Editing a nanobody against a putative Se/S carrier protein-like domain

The target was the putative Se/S carrier protein-like domain-containing protein, possibly a single domain of it: MKYLATFYTHFDATKYHKYIRKKGAMASLKPMPRKLSSSCGSCVVFTMAGELPLEELLTADVERLYQVDGDDYLLLGENE

The starting nanobody, numbered sequentially like the target, was: QVQLQESGGGLVQPGGSLRLSCAASGSSVRLADVGWYRQAPGKQRELVAAITDGGSPNYADSVKGRFTISRDNAKNTVYLQMNSLKPEDTAVYYCTAMAGGSLDPYWGQGTQVTVSS

Modelled complex:
């Protein structure tokens, strides 16, 4: 399953990148795709081999969490 | 620059085994996160096994207990031992790895695995 997480700050993005890799995800820190907007210009795109509960993916540092399906993004959750 | 080259694919009967290898080359290469993806015809590419830097090996439920990912850092080589193979394991298998400092993974060209009677 492929995901995209957005963040309020670049620092939170780098923190999450390290976090999700320790959970076993193959993860990249990337510029925000043009179809989406967020509070900062960076996002984390990642893929999990196993499954994790949403609460472990959508941590407090995450602004929005999407499932990625090709060029489409499905919002899975957000923090406010 | 890092280049990844897969090998060890082929045709095998159900219940059989294969060992895939992925050799990394390039100047000053040090692999951090390593993984194996597969893609069956008409399906999306899926991550089946990964070892991330500082993490334990992680597997998709469909292969857990049958596949083992390992690495040999001295050889810059990643392995996937595939046991108890099933027809549904038929796919092109891609090696992926992050080299130190990189935020994006490198990809191999893929190697075909076919499990059929």
């Amino acid at each position: 399953m492929k995901y995209l997480a957005t963040f309020y700050t670049h620092f939170d993005a780098t923190k999450y990148h390290k976090y999700i890799r320790k959970k076993g995800a193959m993860a990249s820190l990337k510029p925000m795709p043009r179809k989406l907007s967020s509070s900062c210009g960076s996002c984390v795109v990642f893929t999990m081999a196993g499954e994790l509960p949403l609460e472990e993916l959508l941590t407090a540092d995450v602004e929005r969490l999407y499932q990625v399906d090709g060029d489409d993004y499905l919002l899975l959750g957000e923090n406010e | 620059q890092v280049q990844l080259q897969e090998s060890g694919g082929g045709l095998v009967q159900p219940g059989g085994s294969l060992r895939l290898s992925c050799a990394a080359s390039g100047s000053s290469v040090r692999l951090a996160d390593v993984g194996w993806y597969r893609q069956a015809p008409g399906k999306q590419r899926e991550l089946v096994a990964a070892i991330t830097d500082g993490g334990s090996p992680n597997y998709a439920d469909s292969v857990k207990g049958r596949f083992t990912i390992s690495r040999d850092n001295a050889k810059n080589t990643v392995y996937l031992q595939m046991n108890s193979l099933k027809p549904e394991d038929t796919a092109v298998y891609y090696c992926t790895a992050m080299a130190g400092g990189s935020l994006d993974p490198y990809w191999g060209q893929g190697t075909q695995v076919t499990v059929s009677s």

All structures and binding outcomes here were predicted by computer, not measured.

In round 1, the T52L variant's predicted affinity for the target decreased. In the parent, meaning the best design so far, T52 of the binder's CDR2 loop hydrogen-bonded to the backbone of target R21 and packed against R21 and G24. Leucine is larger and has no hydroxyl, which may explain why the variant could not be placed reliably.

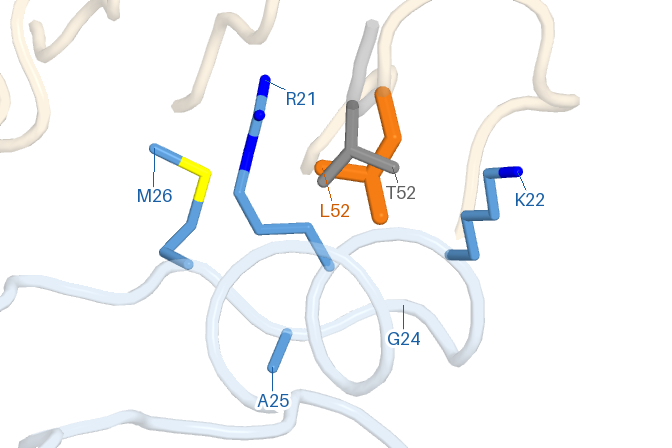
T52L is shown near target R21 and G24, with the old side chain gray, the new one orange and target residues blue. Each close-up shows one of several predicted models, with close polar atoms joined by dashes; the text follows the consensus of the predictions, so the two can differ.

Round 2 paired T52K with G54A, and the prediction classed them as strongly affinity-reducing. Binder G54 had made no steady contact, and no dependable pose emerged. A long, positive lysine may have been unwelcome beside target R21, though the alanine could also have contributed.

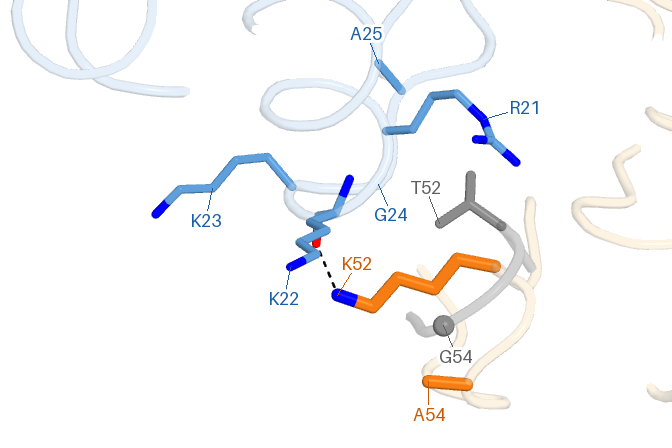
T52K and G54A are shown with target R21 through A25.

In round 3, predicted binding by the S56G and S102Y variant surpassed that of the parent. Neither serine had held a steady contact, nor did the new glycine, but Y102 in CDR3 reached the hydrophobic target L29. Binder Y59 also gained a backbone hydrogen bond with target G50, and binder M98 settled against target M26 and A27. Either edit could have helped, and both were kept.

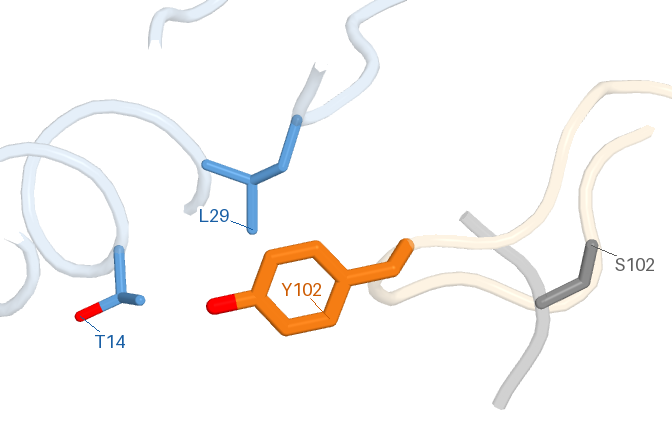
S102Y is shown near target T14 and L29, with the old binder laid onto the new pose.

Round 4 combined G35E, T52R and D53E, which the prediction placed far below the parent. Binder G35, in CDR1, had grazed target M26, and binder D53 had grazed target R21 and K22. No reliable pose was found. Three enlarged, charged side chains may have crowded the interface.

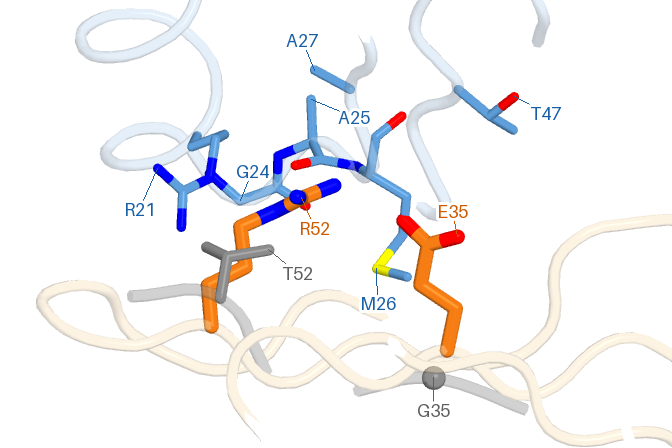
T52R and G35E are shown near target R21, M26 and T47, with the variant laid onto the parent's pose.

Under D33L, G54E and Y59R in round 5, modelled affinity moved sharply downward. In the parent, binder D33 had formed a salt bridge with target R21 and rested on M26, while binder G54 brushed target K22 and binder Y59 bonded to target G50. Leucine cannot form that bridge, a plausible cost, but the variant's placement was too uncertain to tell.

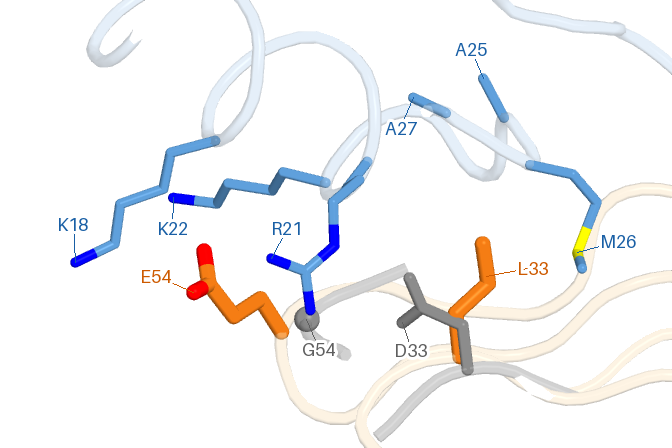
D33L and G54E are shown near target R21, K22 and M26.

In round 6, the G54L and M98L variant's predicted affinity increased. Binder L54 now lay against K18, R21 and K22 of the target helix. These residues have charged tips but long hydrocarbon stems, which leucine can cover. Binder L98 retained methionine's contacts with target M26 and A27, and binder D33 gained a hydrogen bond to the A27 backbone. Both edits were carried forward.

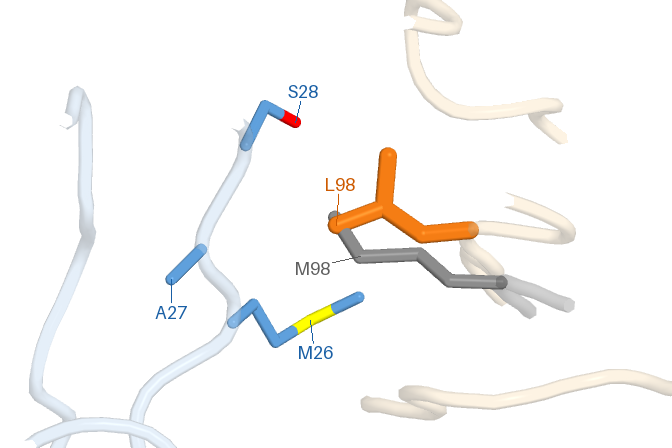
M98L is shown with target M26, A27 and S28.

Round 7 brought G55S and Y102M, together predicted to be strongly affinity-reducing. Binder S55 only skimmed the target, as glycine had, while M102 lost tyrosine's packing against target L29 and K30. Binder D33 and T52 stopped packing against target R21, and D33 lost its bond to target A27. New hydrogen bonds from framework Y37 and Q44 to target T47 and D69 apparently did not compensate.

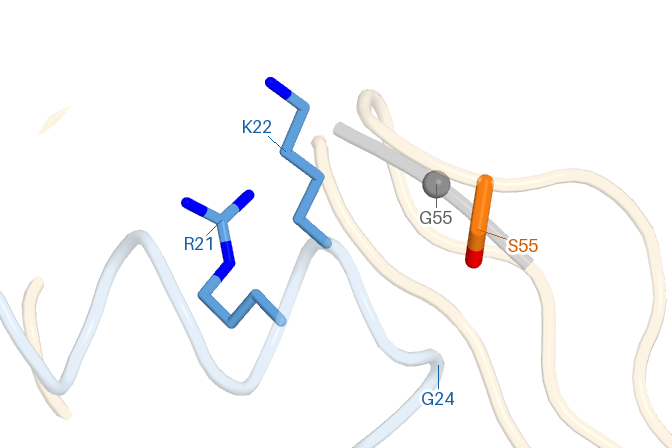
G55S is shown with target R21, K22 and G24.

In round 8, computed binding by the P57I variant surpassed the parent's. Proline had made no steady contact, and isoleucine only brushed target K23 and G24. Binder A60 gained packing against target A49, while binder D33 and T96 lost some contacts. These changes do not clearly explain the gain, although removing proline may have let CDR2 relax. The edit was kept.

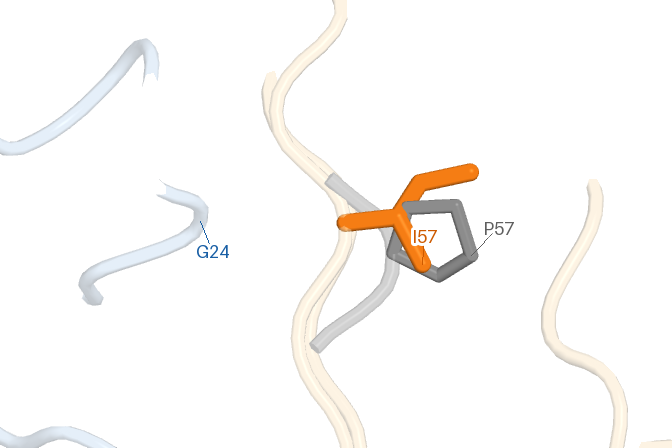
P57I is shown with target G24.

Round 9 combined A32L, D53S and Y102T, which the prediction placed above the parent. Binder position 32 still had no steady contact, and S53 replaced a salt bridge to target R21 with a hydrogen bond. Binder T102 merely grazed target S28, giving up tyrosine's packing against L29, K30 and P31 and its bond to S42. However, binder L103 gained a backbone hydrogen bond to target S28, so CDR3 may have sat better. All three edits were kept.

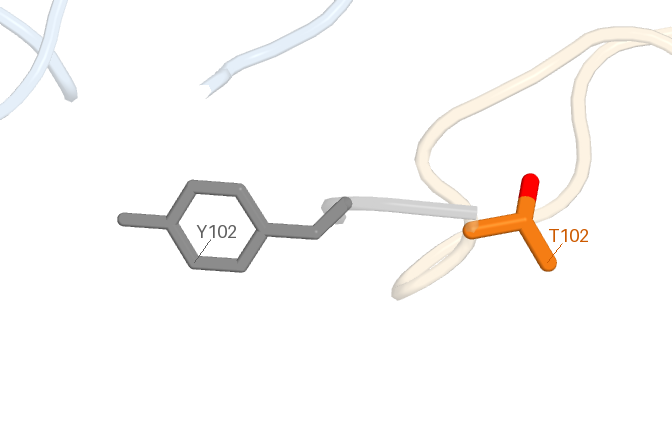
Y102T is shown with the old binder laid onto the new pose and no target residue close enough to draw.

Under S53D and L54G in round 10, expected affinity moved downward. Binder D53 recovered its salt bridge with target R21, but G54 lost leucine's packing along the helix. The bridge seemed not to repay that loss.

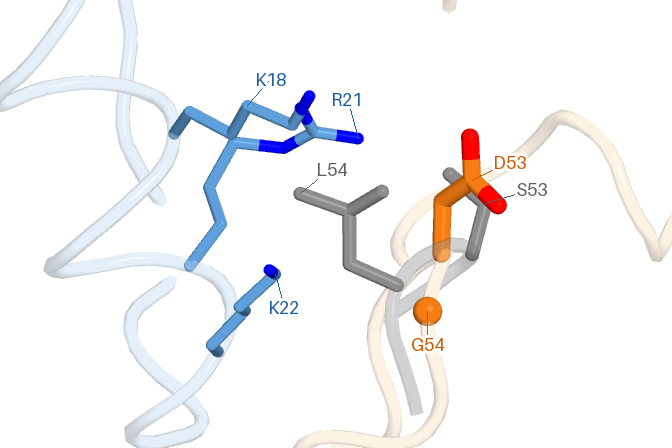
L54G and S53D are shown with target K18, R21 and K22.

In round 11, the N58E and L98F variant's predicted affinity decreased greatly. Binder N58 had lain against target G24 and M48 and hydrogen-bonded to the backbone of A49 and G50. No trustworthy pose remained. Glutamate lacks asparagine's hydrogen bond donor, and phenylalanine may have been too bulky where binder L98 met target M26 and A27.

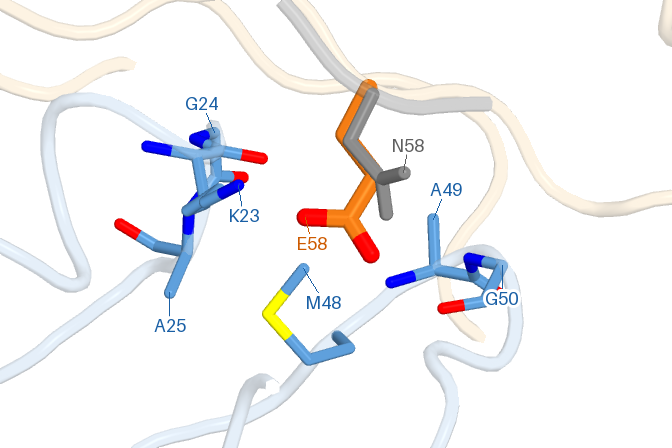
N58E is shown near target G24, M48, A49 and G50, with the variant laid onto the parent's pose.

Round 12 paired G56N with L103F, and the prediction classed them as affinity-reducing. Where glycine had only grazed the helix, binder N56 packed against target K22 and bonded to its backbone. Binder F103 kept leucine's contacts with target S28 and K30 and added P31. Yet binder T52 lost its bond to target R21, and binder L54 left target K18 and K22. The new contacts apparently displaced more useful ones.

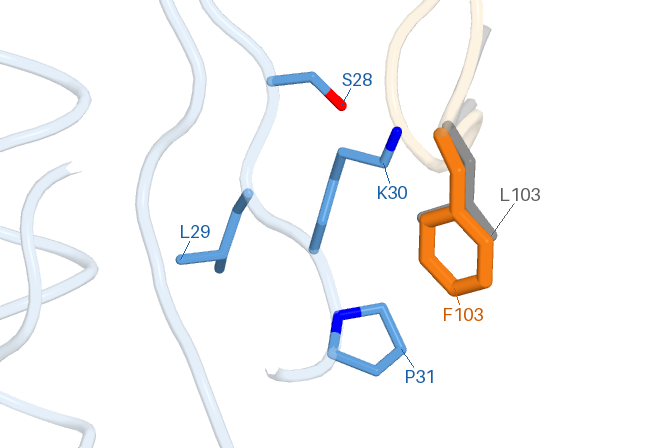
L103F is shown with target S28 through P31.

In round 13, predicted binding by the T52N variant trailed far behind the parent's. Asparagine preserved the hydrogen bond to the target R21 backbone but lost threonine's packing against R21 and G24, and binder N58 came away from target M48. This single edit suggested that the site depended on shape as well as hydrogen bonding.

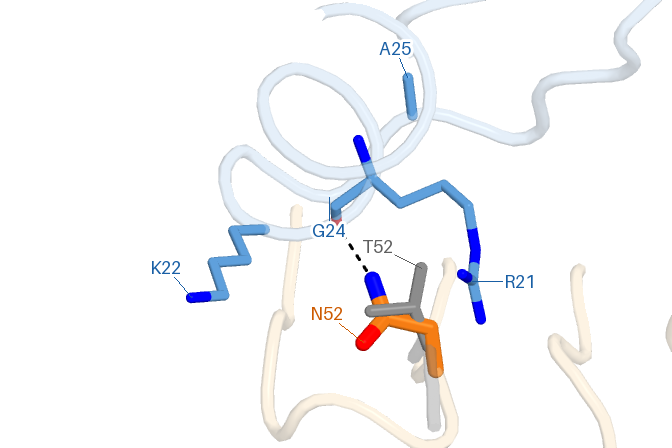
T52N is shown near target R21 and G24.

Round 14 joined T52Y and N58L, which the prediction placed far below the parent. The variant had no convincing pose. Tyrosine probably overfilled threonine's space beside target R21 and G24, and leucine could not reproduce asparagine's hydrogen bonds to target A49 and G50.

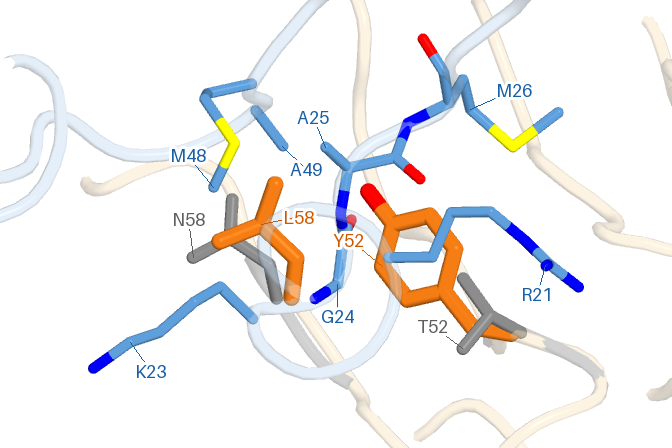
N58L and T52Y are shown near target R21, G24 and M48, with the variant laid onto the parent's pose.

Under L54D, G56W and T102N in round 15, modelled affinity moved steeply downward. Binder D54 traded leucine's broad packing for a salt bridge with target R21, binder W56 leaned on target K22, and binder N102 lost a faint contact with target S28. Binder T52 lost its hydrogen bond and its packing against target G24, and binder N58 left target M48. As in round 12, a side chain at position 56 accompanied a disturbed T52.

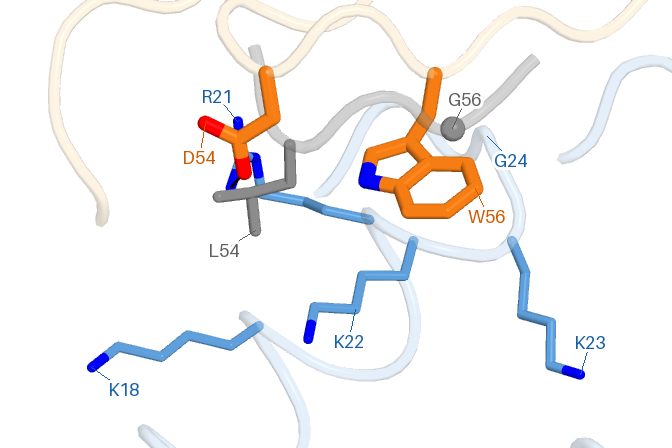
G56W and L54D are shown near target K18, R21 and K22.

In round 16, the G35W, Y59I and L103P variant's predicted affinity decreased greatly. Binder W35 pressed on target M26, but binder L47 and L98 lost their contacts with it, as though wedged away. Binder I59 kept the backbone bond to target G50. Binder P103, lacking a backbone NH, lost leucine's bond to target S28, along with the packing against K30.

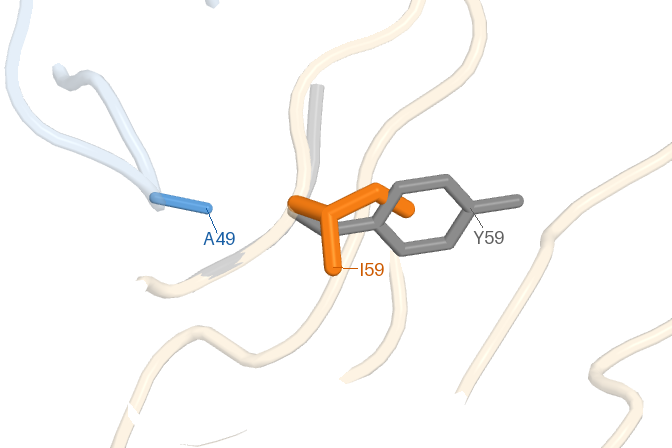
Y59I is shown with target A49.

Round 17 brought T52Q and L98Y, together predicted to be strongly affinity-reducing. The longer binder Q52 bonded to the backbone of target G24 and A25 instead of R21. Binder Y98 added target S28 to leucine's contacts, while binder D33 lost its packing against target M26. Either larger residue may have upset a close fit.

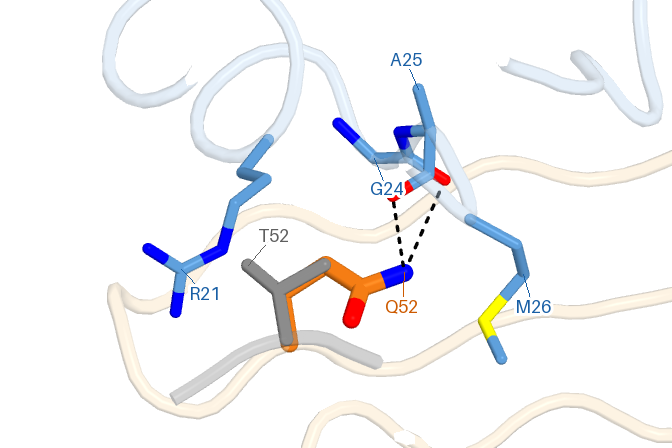
T52Q is shown near target R21, G24 and A25.

In round 18, computed binding by the G35I, L54D and G56D variant trailed far behind the parent's. It could not be placed reliably. Isoleucine may have crowded target M26, and the aspartates, despite facing a positive helix, removed both leucine's hydrophobic surface and glycine's flexibility.

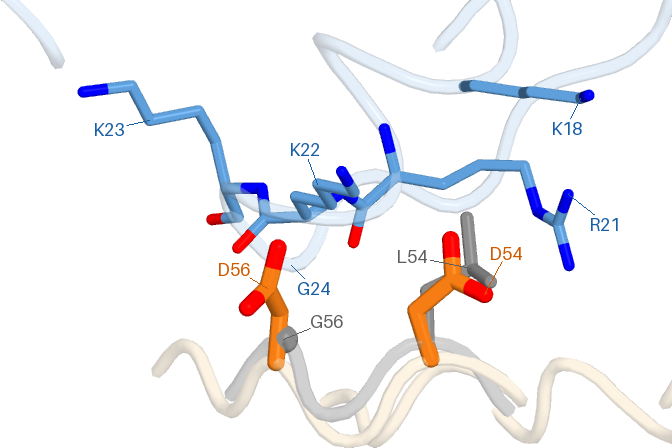
L54D and G56D are shown near target K18, R21 and K22, with the variant laid onto the parent's pose.

The best design came from round 9 and carried A32L, D53S, G54L, S56G, P57I, M98L and S102T. It had a confidently modelled interface and was predicted to bind far better than the starting nanobody.

Its sequence was: QVQLQESGGGLVQPGGSLRLSCAASGSSVRLLDVGWYRQAPGKQRELVAAITSLGGINYADSVKGRFTISRDNAKNTVYLQMNSLKPEDTAVYYCTALAGGTLDPYWGQGTQVTVSS

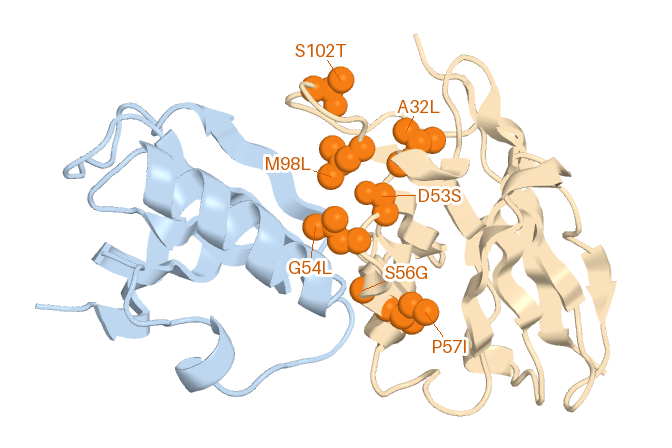
The final complex is shown with the target pale blue, the binder pale orange and side chains that differ from the start as orange spheres.

Overall, the predictions favored a close-fitting CDR2. Threonine suited binder position 52, where it both bonded and packed at target R21. Every replacement was larger and fared worse, although only leucine and asparagine were tested alone. Along target K18, R21 and K22, the favored binder combined a small polar S53, a hydrophobic L54, a glycine at 56 and isoleucine in place of proline at 57. The amide of binder N58 and the backbone of Y59 held the target loop at A49 and G50.

On the target's strand, M26 was surrounded by binder D33, L47, A50 and the aliphatic L98, with D33 also bridging to target R21. The backbone of binder L103 bonded to target S28, and the acidic binder D104 paired with target K30. With the caution that these edits came in groups, the predictions disfavored side chains at binder positions 35 and 56, acids at 54, replacement of D33 or N58, aromatic rings at 98 and proline at 103. They favored preserving snug packing and backbone hydrogen bonds over adding charge or bulk at their expense.